# Shaping a minibinder against toxin RelE1

The target was toxin RelE1 from Devosia. The site spanned part of its helical surface and an adjoining patch of strands, mixing nonpolar side chains with charged ones.

Target sequence: MPHLAYTDQALRDLQRLRAFLLVKNLRAAARAGETILSYLDALETAPEIGRPLDAKRRELVIPFSNGGYVALYEYLPLENLIVVQSIRHQNEISGG

Starting minibinder, 92 residues: SSDGELISEEEVRRTMNRLALIDLMIAIYILGKENGISKEKIFERIYKLKEEMDNGIYENPDEVIEYIVDRIEDEEEKEKFIRVFREIEEEE

Co-folded model of the target and the binder:
Amino acid sequence: MPHLAYTDQALRDLQRLRAFLLVKNLRAAARAGETILSYLDALETAPEIGRPLDAKRRELVIPFSNGGYVALYEYLPLENLIVVQSIRHQNEISGG
Amino acid sequence: SSDGELISEEEVRRTMNRLALIDLMIAIYILGKENGISKEKIFERIYKLKEEMDNGIYENPDEVIEYIVDRIEDEEEKEKFIRVFREIEEEE
């Protein structure tokens, strides 16, 4: 199984997305964080489950409550590695 | 070799859990006082939680809330903390 790793940007996105939910309530913010991490952990078992975005990158849709998130990641089979590049709210659609 | 643009999943999970626990401690302090819990009782529970964080226990906030409530022996104190946790969940 490939190893899962994150960029600094992906970690900052996680912190930002959690902080956005803190306006609503603390438990929703914590649940969103755990849901995102749990879906990303599944990439270790199914690295190609995300839809292709371009030649190198894939998008994983992460359902949550009334919305969801989209993680941009790369699967590097020769390095046995998955790199989570960024995470956004589904309302922050960047096309593709 | 260790320029470190990549962060391991374990480190990310630890970071996110610590942030969630810090926010929970702040909320317990604020809402505990509003629900008539003494500062001494609030700090007793917060310091226990902080000790577990420092010892590398990576619990999600829901499980930590249950852990705190289960350790309270006085039923009146337990009910006050349950109200606090309910208020934390129901913020708009």

All structures and binding changes here came from computation on predicted interfaces, and none was measured. Each trial made one or more replacements in the working design, meaning the best binder so far. At first this was the starting design, which could not be placed on the target with confidence.

## The binder's first and fourth helices

Trial 1 modified the binder through E9P and N17A in helix 1 and E92Q at the C terminus, and its predicted affinity held about steady. The variant did adopt a defined pose, with Pro9 against target Leu4 and Tyr6, while binder Ala17 and Gln92 made no lasting contact. The contacts did not explain why this brought no gain, and the replacements were dropped.

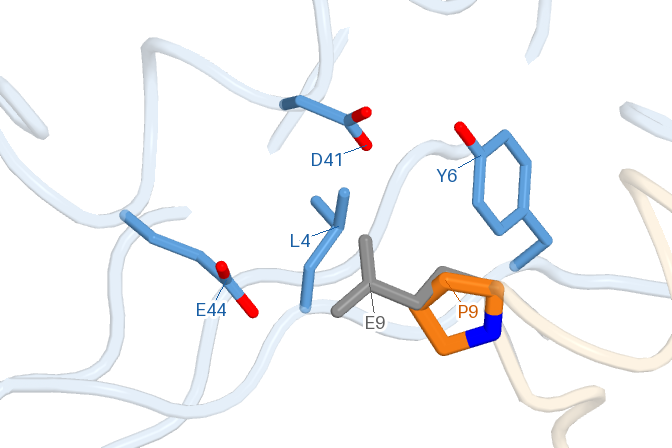
E9P, with the old side chain gray, the new one orange, and target Leu4, Tyr6, Asp41 and Glu44 blue. These views use one predicted model apiece and draw its polar contacts as dashes; only those that persist from model to model count as bonds in the text.

In trial 2, the V12A change in helix 1 hurt predicted binding. Neither version had a reliable pose, so their contacts could not be compared. Alanine lacks two of valine's carbons, and the lost nonpolar surface may have mattered.

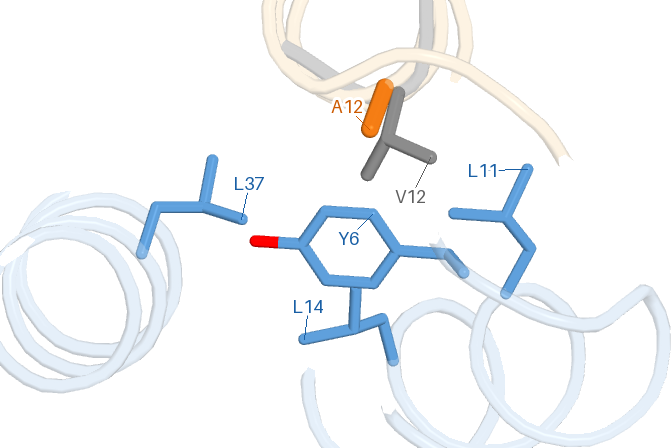
V12A with target Tyr6, Leu11, Leu14 and Leu37.

Trial 3 made A27L, further along helix 1, and the computed consequence was preserved binding. The larger nonpolar side chain left the binder's placement uncertain, and alanine stayed.

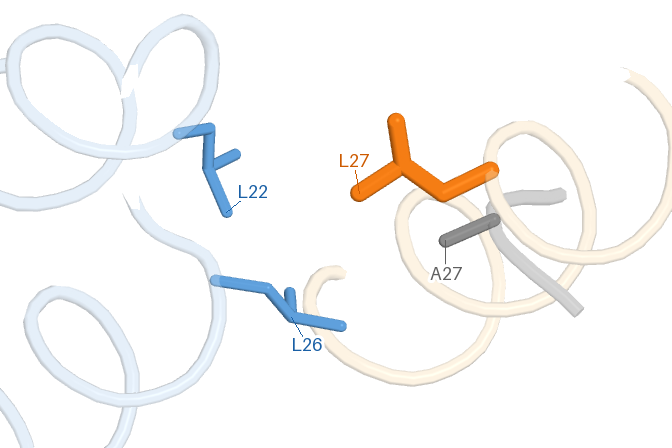
A27L with target Leu22 and Leu26.

The E89F variant of trial 4 was predicted to be neither a better nor a worse binder than the working design. Trading a negative charge for an aromatic ring in helix 4 produced no dependable pose, and it was not kept.

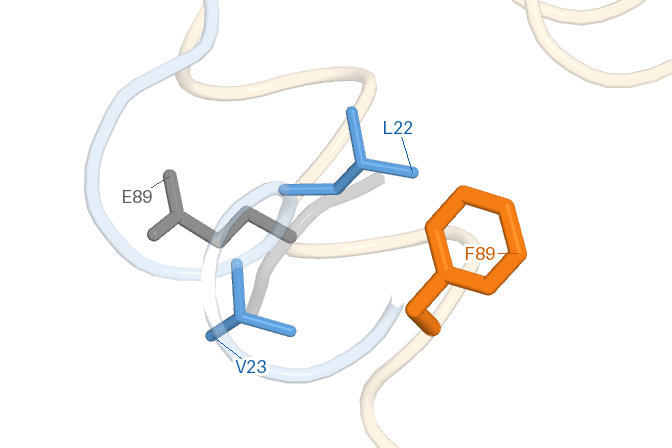
E89F with target Leu22 and Val23, the old binder laid onto the new pose.

For V12W in helix 1 and E91Q in the C-terminal loop, made together in trial 5, modelled binding was lower. The pose remained unresolved. Tryptophan may have been too bulky for valine's place, though its effect could not be separated from that of E91Q.

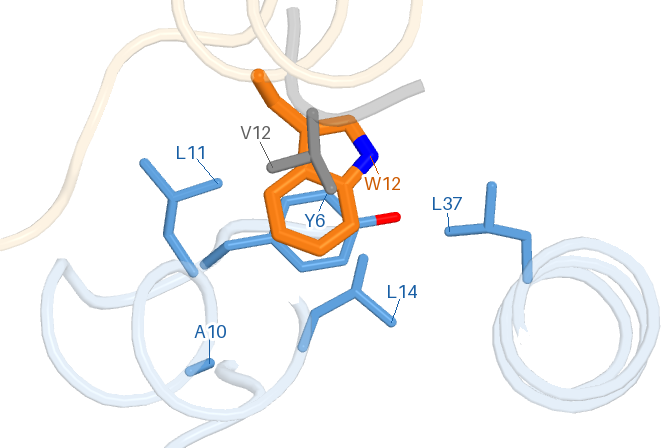
V12W with target Tyr6, Ala10, Leu11, Leu14 and Leu37.

Trial 6 altered the same positions through V12E and E91D, and predicted affinity fell. Again there were no trustworthy contacts to compare. Putting a charge in place of valine was a greater chemical change than shortening an acidic side chain, which made it the likelier cause. The starting sequence remained the working design.

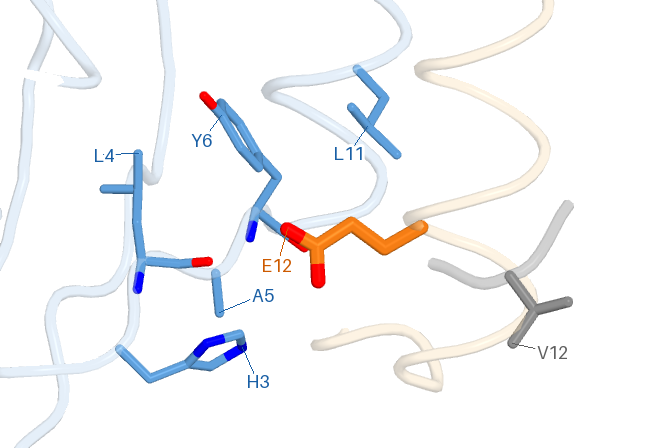
V12E with target His3, Leu4, Ala5, Tyr6 and Leu11, the old binder laid onto the new pose.

In trial 7, the E9P change on its own helped predicted binding and was carried forward. The binder now had a defined pose, with Pro9 resting on Leu4 and Tyr6 of a target strand. Proline is well tolerated at the start of a helix, and its nonpolar ring plausibly suited these neighbours better than glutamate's charge. The comparison with trial 1 suggested that N17A, E92Q or both had cancelled the benefit there.

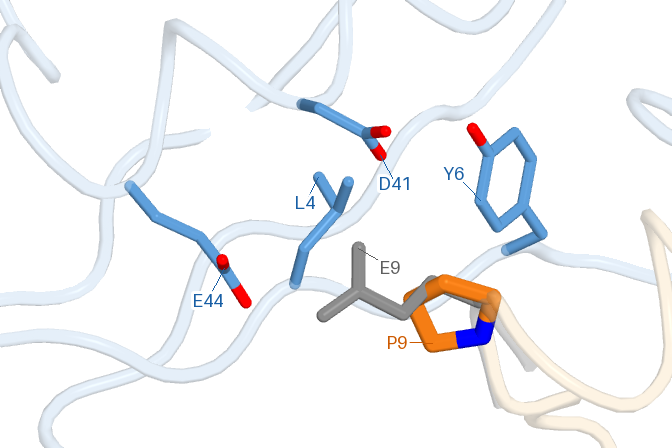
E9P with target Leu4, Tyr6, Asp41 and Glu44.

## The target's strand edge and helical face

The trial 8 variant, with I7F in the N-terminal loop and F85T in helix 4, looked about equal to the working design in predicted binding. Like isoleucine, Phe7 formed a backbone hydrogen bond with target Tyr6, but it lay against target Thr7 and Asp8 instead of Tyr6, Asp8 and Leu11. Binder Phe85 had touched target Arg27, whereas Thr85 met Leu22. The pose shifted, and binder Asp23 lost contact with target Leu26. These exchanges may have balanced out, and neither replacement was kept.

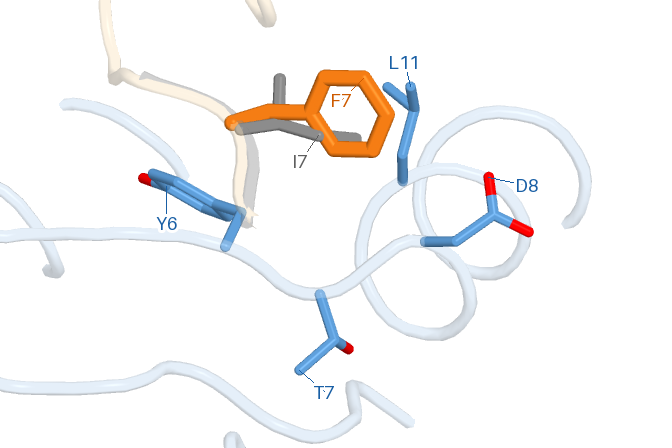
I7F with target Tyr6, Thr7, Asp8 and Leu11.

Trial 9 combined D62S in helix 3 with E89D in helix 4, and the predicted consequence was little change in binding. Binder Asp62 had only grazed target Arg27, and Ser62 only grazed Ala30 and Glu34. Binder Asp89 still touched target Arg27 but lacked the salt bridge made by the longer glutamate, and binder Asp23 again left target Leu26. That salt bridge was apparently dispensable, but the pair offered no gain and was dropped.

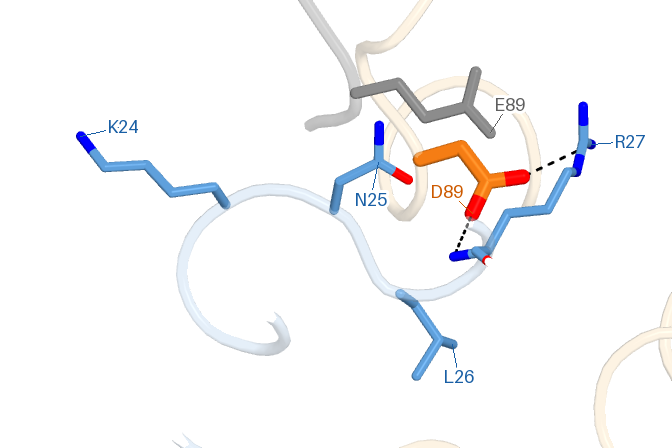
E89D with target Lys24, Asn25, Leu26 and Arg27.

For E66L in helix 3 and K78Y in helix 4, in trial 10, computed binding was higher, and both entered the working design. Binder Glu66 had made no lasting contact, whereas Leu66 settled against target Arg27, Ala30 and Arg31. Arginine has a nonpolar stem beneath its charged tip, so such a patch can accommodate leucine. Neither Lys78 nor Tyr78 held a steady contact with the target.

The pose also moved, giving binder Asp62 a salt bridge with target Arg18 and contact with Ala30, and bringing binder Ile65 onto target Leu26. The new contacts clustered on helix 3, but neither replacement was tested alone.

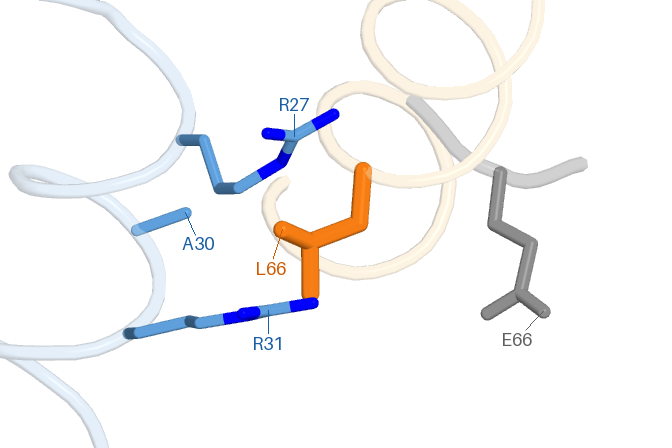
E66L with target Arg27, Ala30 and Arg31, the old binder laid onto the new pose.

Trial 11 modified the N-terminal loop through S1N and I7L, and predicted affinity held steady. Binder position 1 had no stable contact in either form. Leu7 retained the backbone hydrogen bond to target Tyr6 and the contact with Leu11, but gave up isoleucine's packing against Tyr6 and Asp8. Binder Val12 also slipped off target Leu11. A bond between backbones needs no particular side chain, which may explain the tolerance at position 7. The pair was set aside.

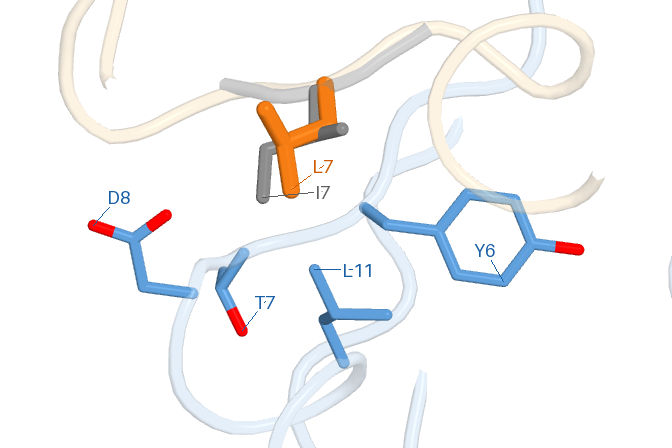
I7L with target Tyr6, Thr7, Asp8 and Leu11.

In trial 12, the T15I change in helix 1 was neutral for modelled binding. Threonine and isoleucine both lay against target Leu11, while binder Val12 lost its contact with that residue. The more hydrophobic side chain found no new partner, and threonine stayed.

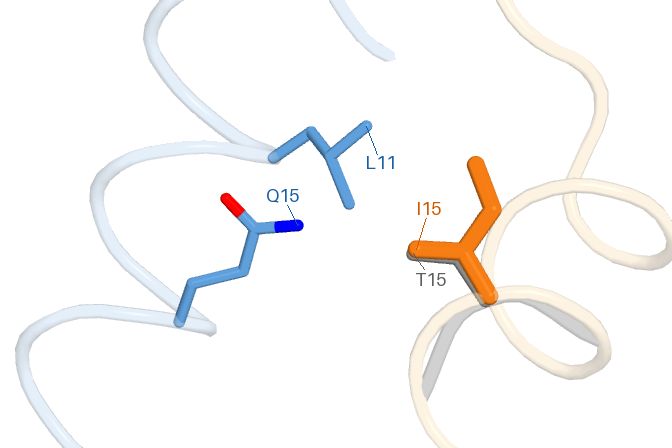
T15I with target Leu11 and Gln15.

The V12H variant of trial 13 was predicted to be a far worse binder than the working design. Val12 in helix 1 had nestled against target Tyr6 and Leu11, but with histidine the binder could no longer be placed reliably. A larger, polar ring probably fitted this nonpolar spot poorly. Together with the alanine result, and the paired trials containing tryptophan and glutamate, this suggested a need for a nonpolar side chain of about valine's size.

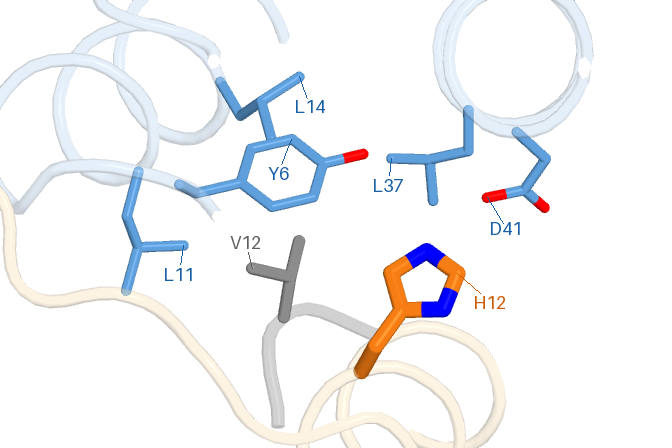
V12H with target Tyr6, Leu11, Leu14, Leu37 and Asp41, the variant laid onto the earlier design's pose.

## The binder's third helix and N-terminal loop

Trial 14 made L66D in helix 3, and the computed consequence was weakened binding. Aspartate formed a salt bridge with target Arg27 but surrendered leucine's packing across Arg27, Ala30 and Arg31. Elsewhere, binder Ala27 reached target Leu26, and binder Met16 left target Gln15. Charged groups pay a price for shedding water, and the new ion pair probably could not make up for the lost nonpolar contact.

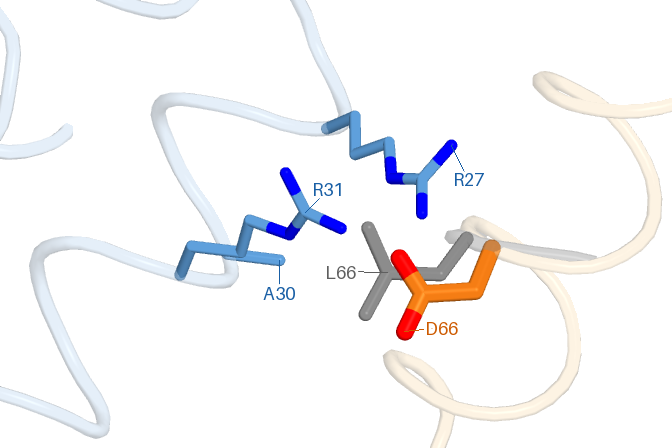
L66D with target Arg27, Ala30 and Arg31.

For L6T in the N-terminal loop, in trial 15, predicted binding was lower. Binder Leu6 had covered target Ala5, Thr7 and Val83, whereas Thr6 touched only Ala5. Binder Met16 also lost target Gln15. Threonine was probably too short and polar to span this patch of strands, and leucine remained.

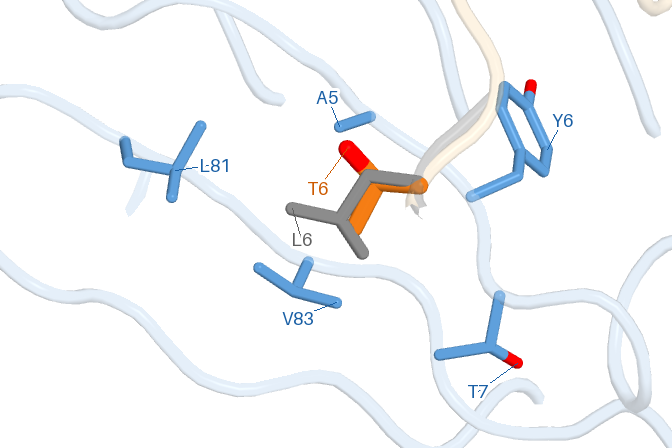
L6T with target Ala5, Tyr6, Thr7, Leu81 and Val83.

Trial 16 modified helix 3 through L66W, and modelled affinity fell. Despite its size, tryptophan touched only target Arg31, losing leucine's contacts with Arg27 and Ala30. The salt bridge from binder Arg13 to target Glu34 disappeared too. The broad, rigid ring seemed to fit less well than leucine, suggesting that shape mattered here as well as hydrophobicity.

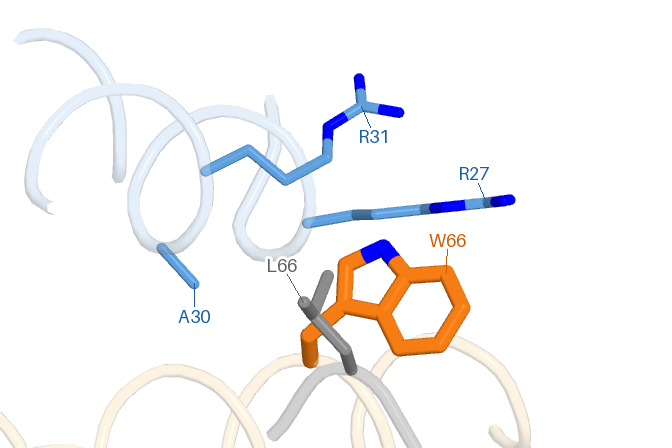
L66W with target Arg27, Ala30 and Arg31.

The trial 17 variant, carrying I7L in the loop, E44A in helix 2 and E89K in helix 4, was predicted to bind better than the working design, and all three replacements were kept. Leu7 behaved as in trial 11, holding the backbone bond to target Tyr6 while its packing narrowed to Leu11, which binder Val12 again left. Binder position 44 had no lasting contact before or after. Lys89 brushed target Leu22, where Glu89 had by then lacked a steady partner, and binder Phe85 also came onto Leu22.

Since I7L had brought no gain alongside S1N, the benefit may have involved the other replacements, both of which removed negative charge. Their shares could not be separated.

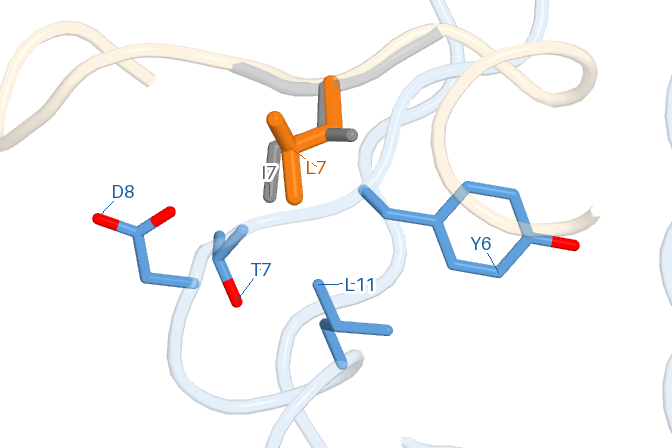
I7L with target Tyr6, Thr7, Asp8 and Leu11.

Trial 18 made V69L in helix 3, and the predicted consequence was greatly strengthened binding, so it was kept. Binder Val69 had touched target Arg27, and the longer leucine reached Leu26 as well. Binder Met16 gained target Leu11, and binder Lys89 settled more fully on target Leu22 as binder Asp23 left it. Leucine probably filled space beside a nonpolar part of the target, and its greater preference for helices may also have helped.

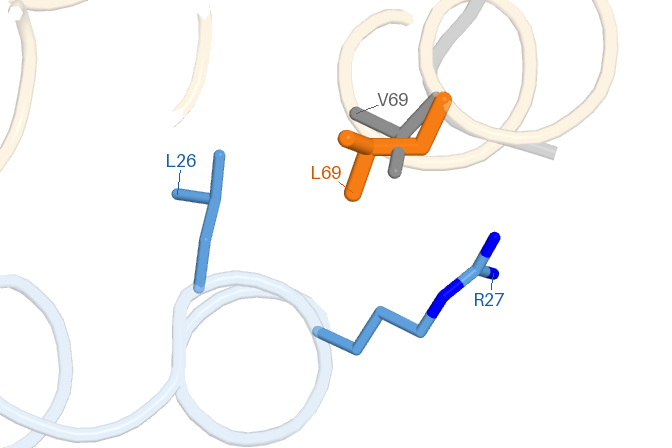
V69L with target Leu26 and Arg27.

## The interface as a whole

The design from trial 18 was the best overall, carrying I7L, E9P, E44A, E66L, V69L, K78Y and E89K. It was predicted to bind far better than the start, and its interface was modelled with confidence.

Final sequence: SSDGELLSPEEVRRTMNRLALIDLMIAIYILGKENGISKEKIFARIYKLKEEMDNGIYENPDEVILYILDRIEDEEEYEKFIRVFREIKEEE

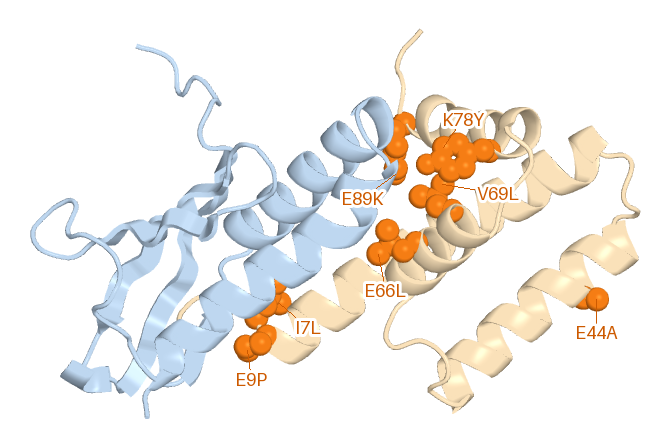
The final complex, with the target pale blue, the binder pale orange, and side chains that differ from the start as orange spheres.

At the target's strands, the predictions favored binder Leu6 reaching across to target Val83, and binder Pro9 against target Leu4 and Tyr6. Between them, position 7 supplied a backbone hydrogen bond that persisted with isoleucine, leucine or phenylalanine. Helix 1 added a compact, nonpolar Val12 against target Tyr6 and Leu37, and Met16 spread over target Leu11, Leu14, Gln15 and Arg18.

On the target's helical face, the predictions favored leucines at binder positions 66 and 69, covering target Leu26, Arg27, Ala30 and Arg31. Binder Ile65, Phe81, Ile82 and Phe85 completed a nonpolar cluster around target Leu26. Salt bridges accompanied this packing, from binder Arg13 to target Glu34 and Asp41, from binder Asp23 and Asp62 to target Arg18, and from binder Asp70 to target Arg27. Binder Tyr78 also formed a hydrogen bond with that arginine, though none of these polar contacts was tested in isolation.

The predictions argued against shrinking Val12 or making it bulky or polar, against a short polar residue at position 6, and against aspartate or tryptophan at position 66. Even beside the target's arginines, they favored a well-fitted, medium-sized nonpolar side chain over a salt bridge gained at the expense of packing.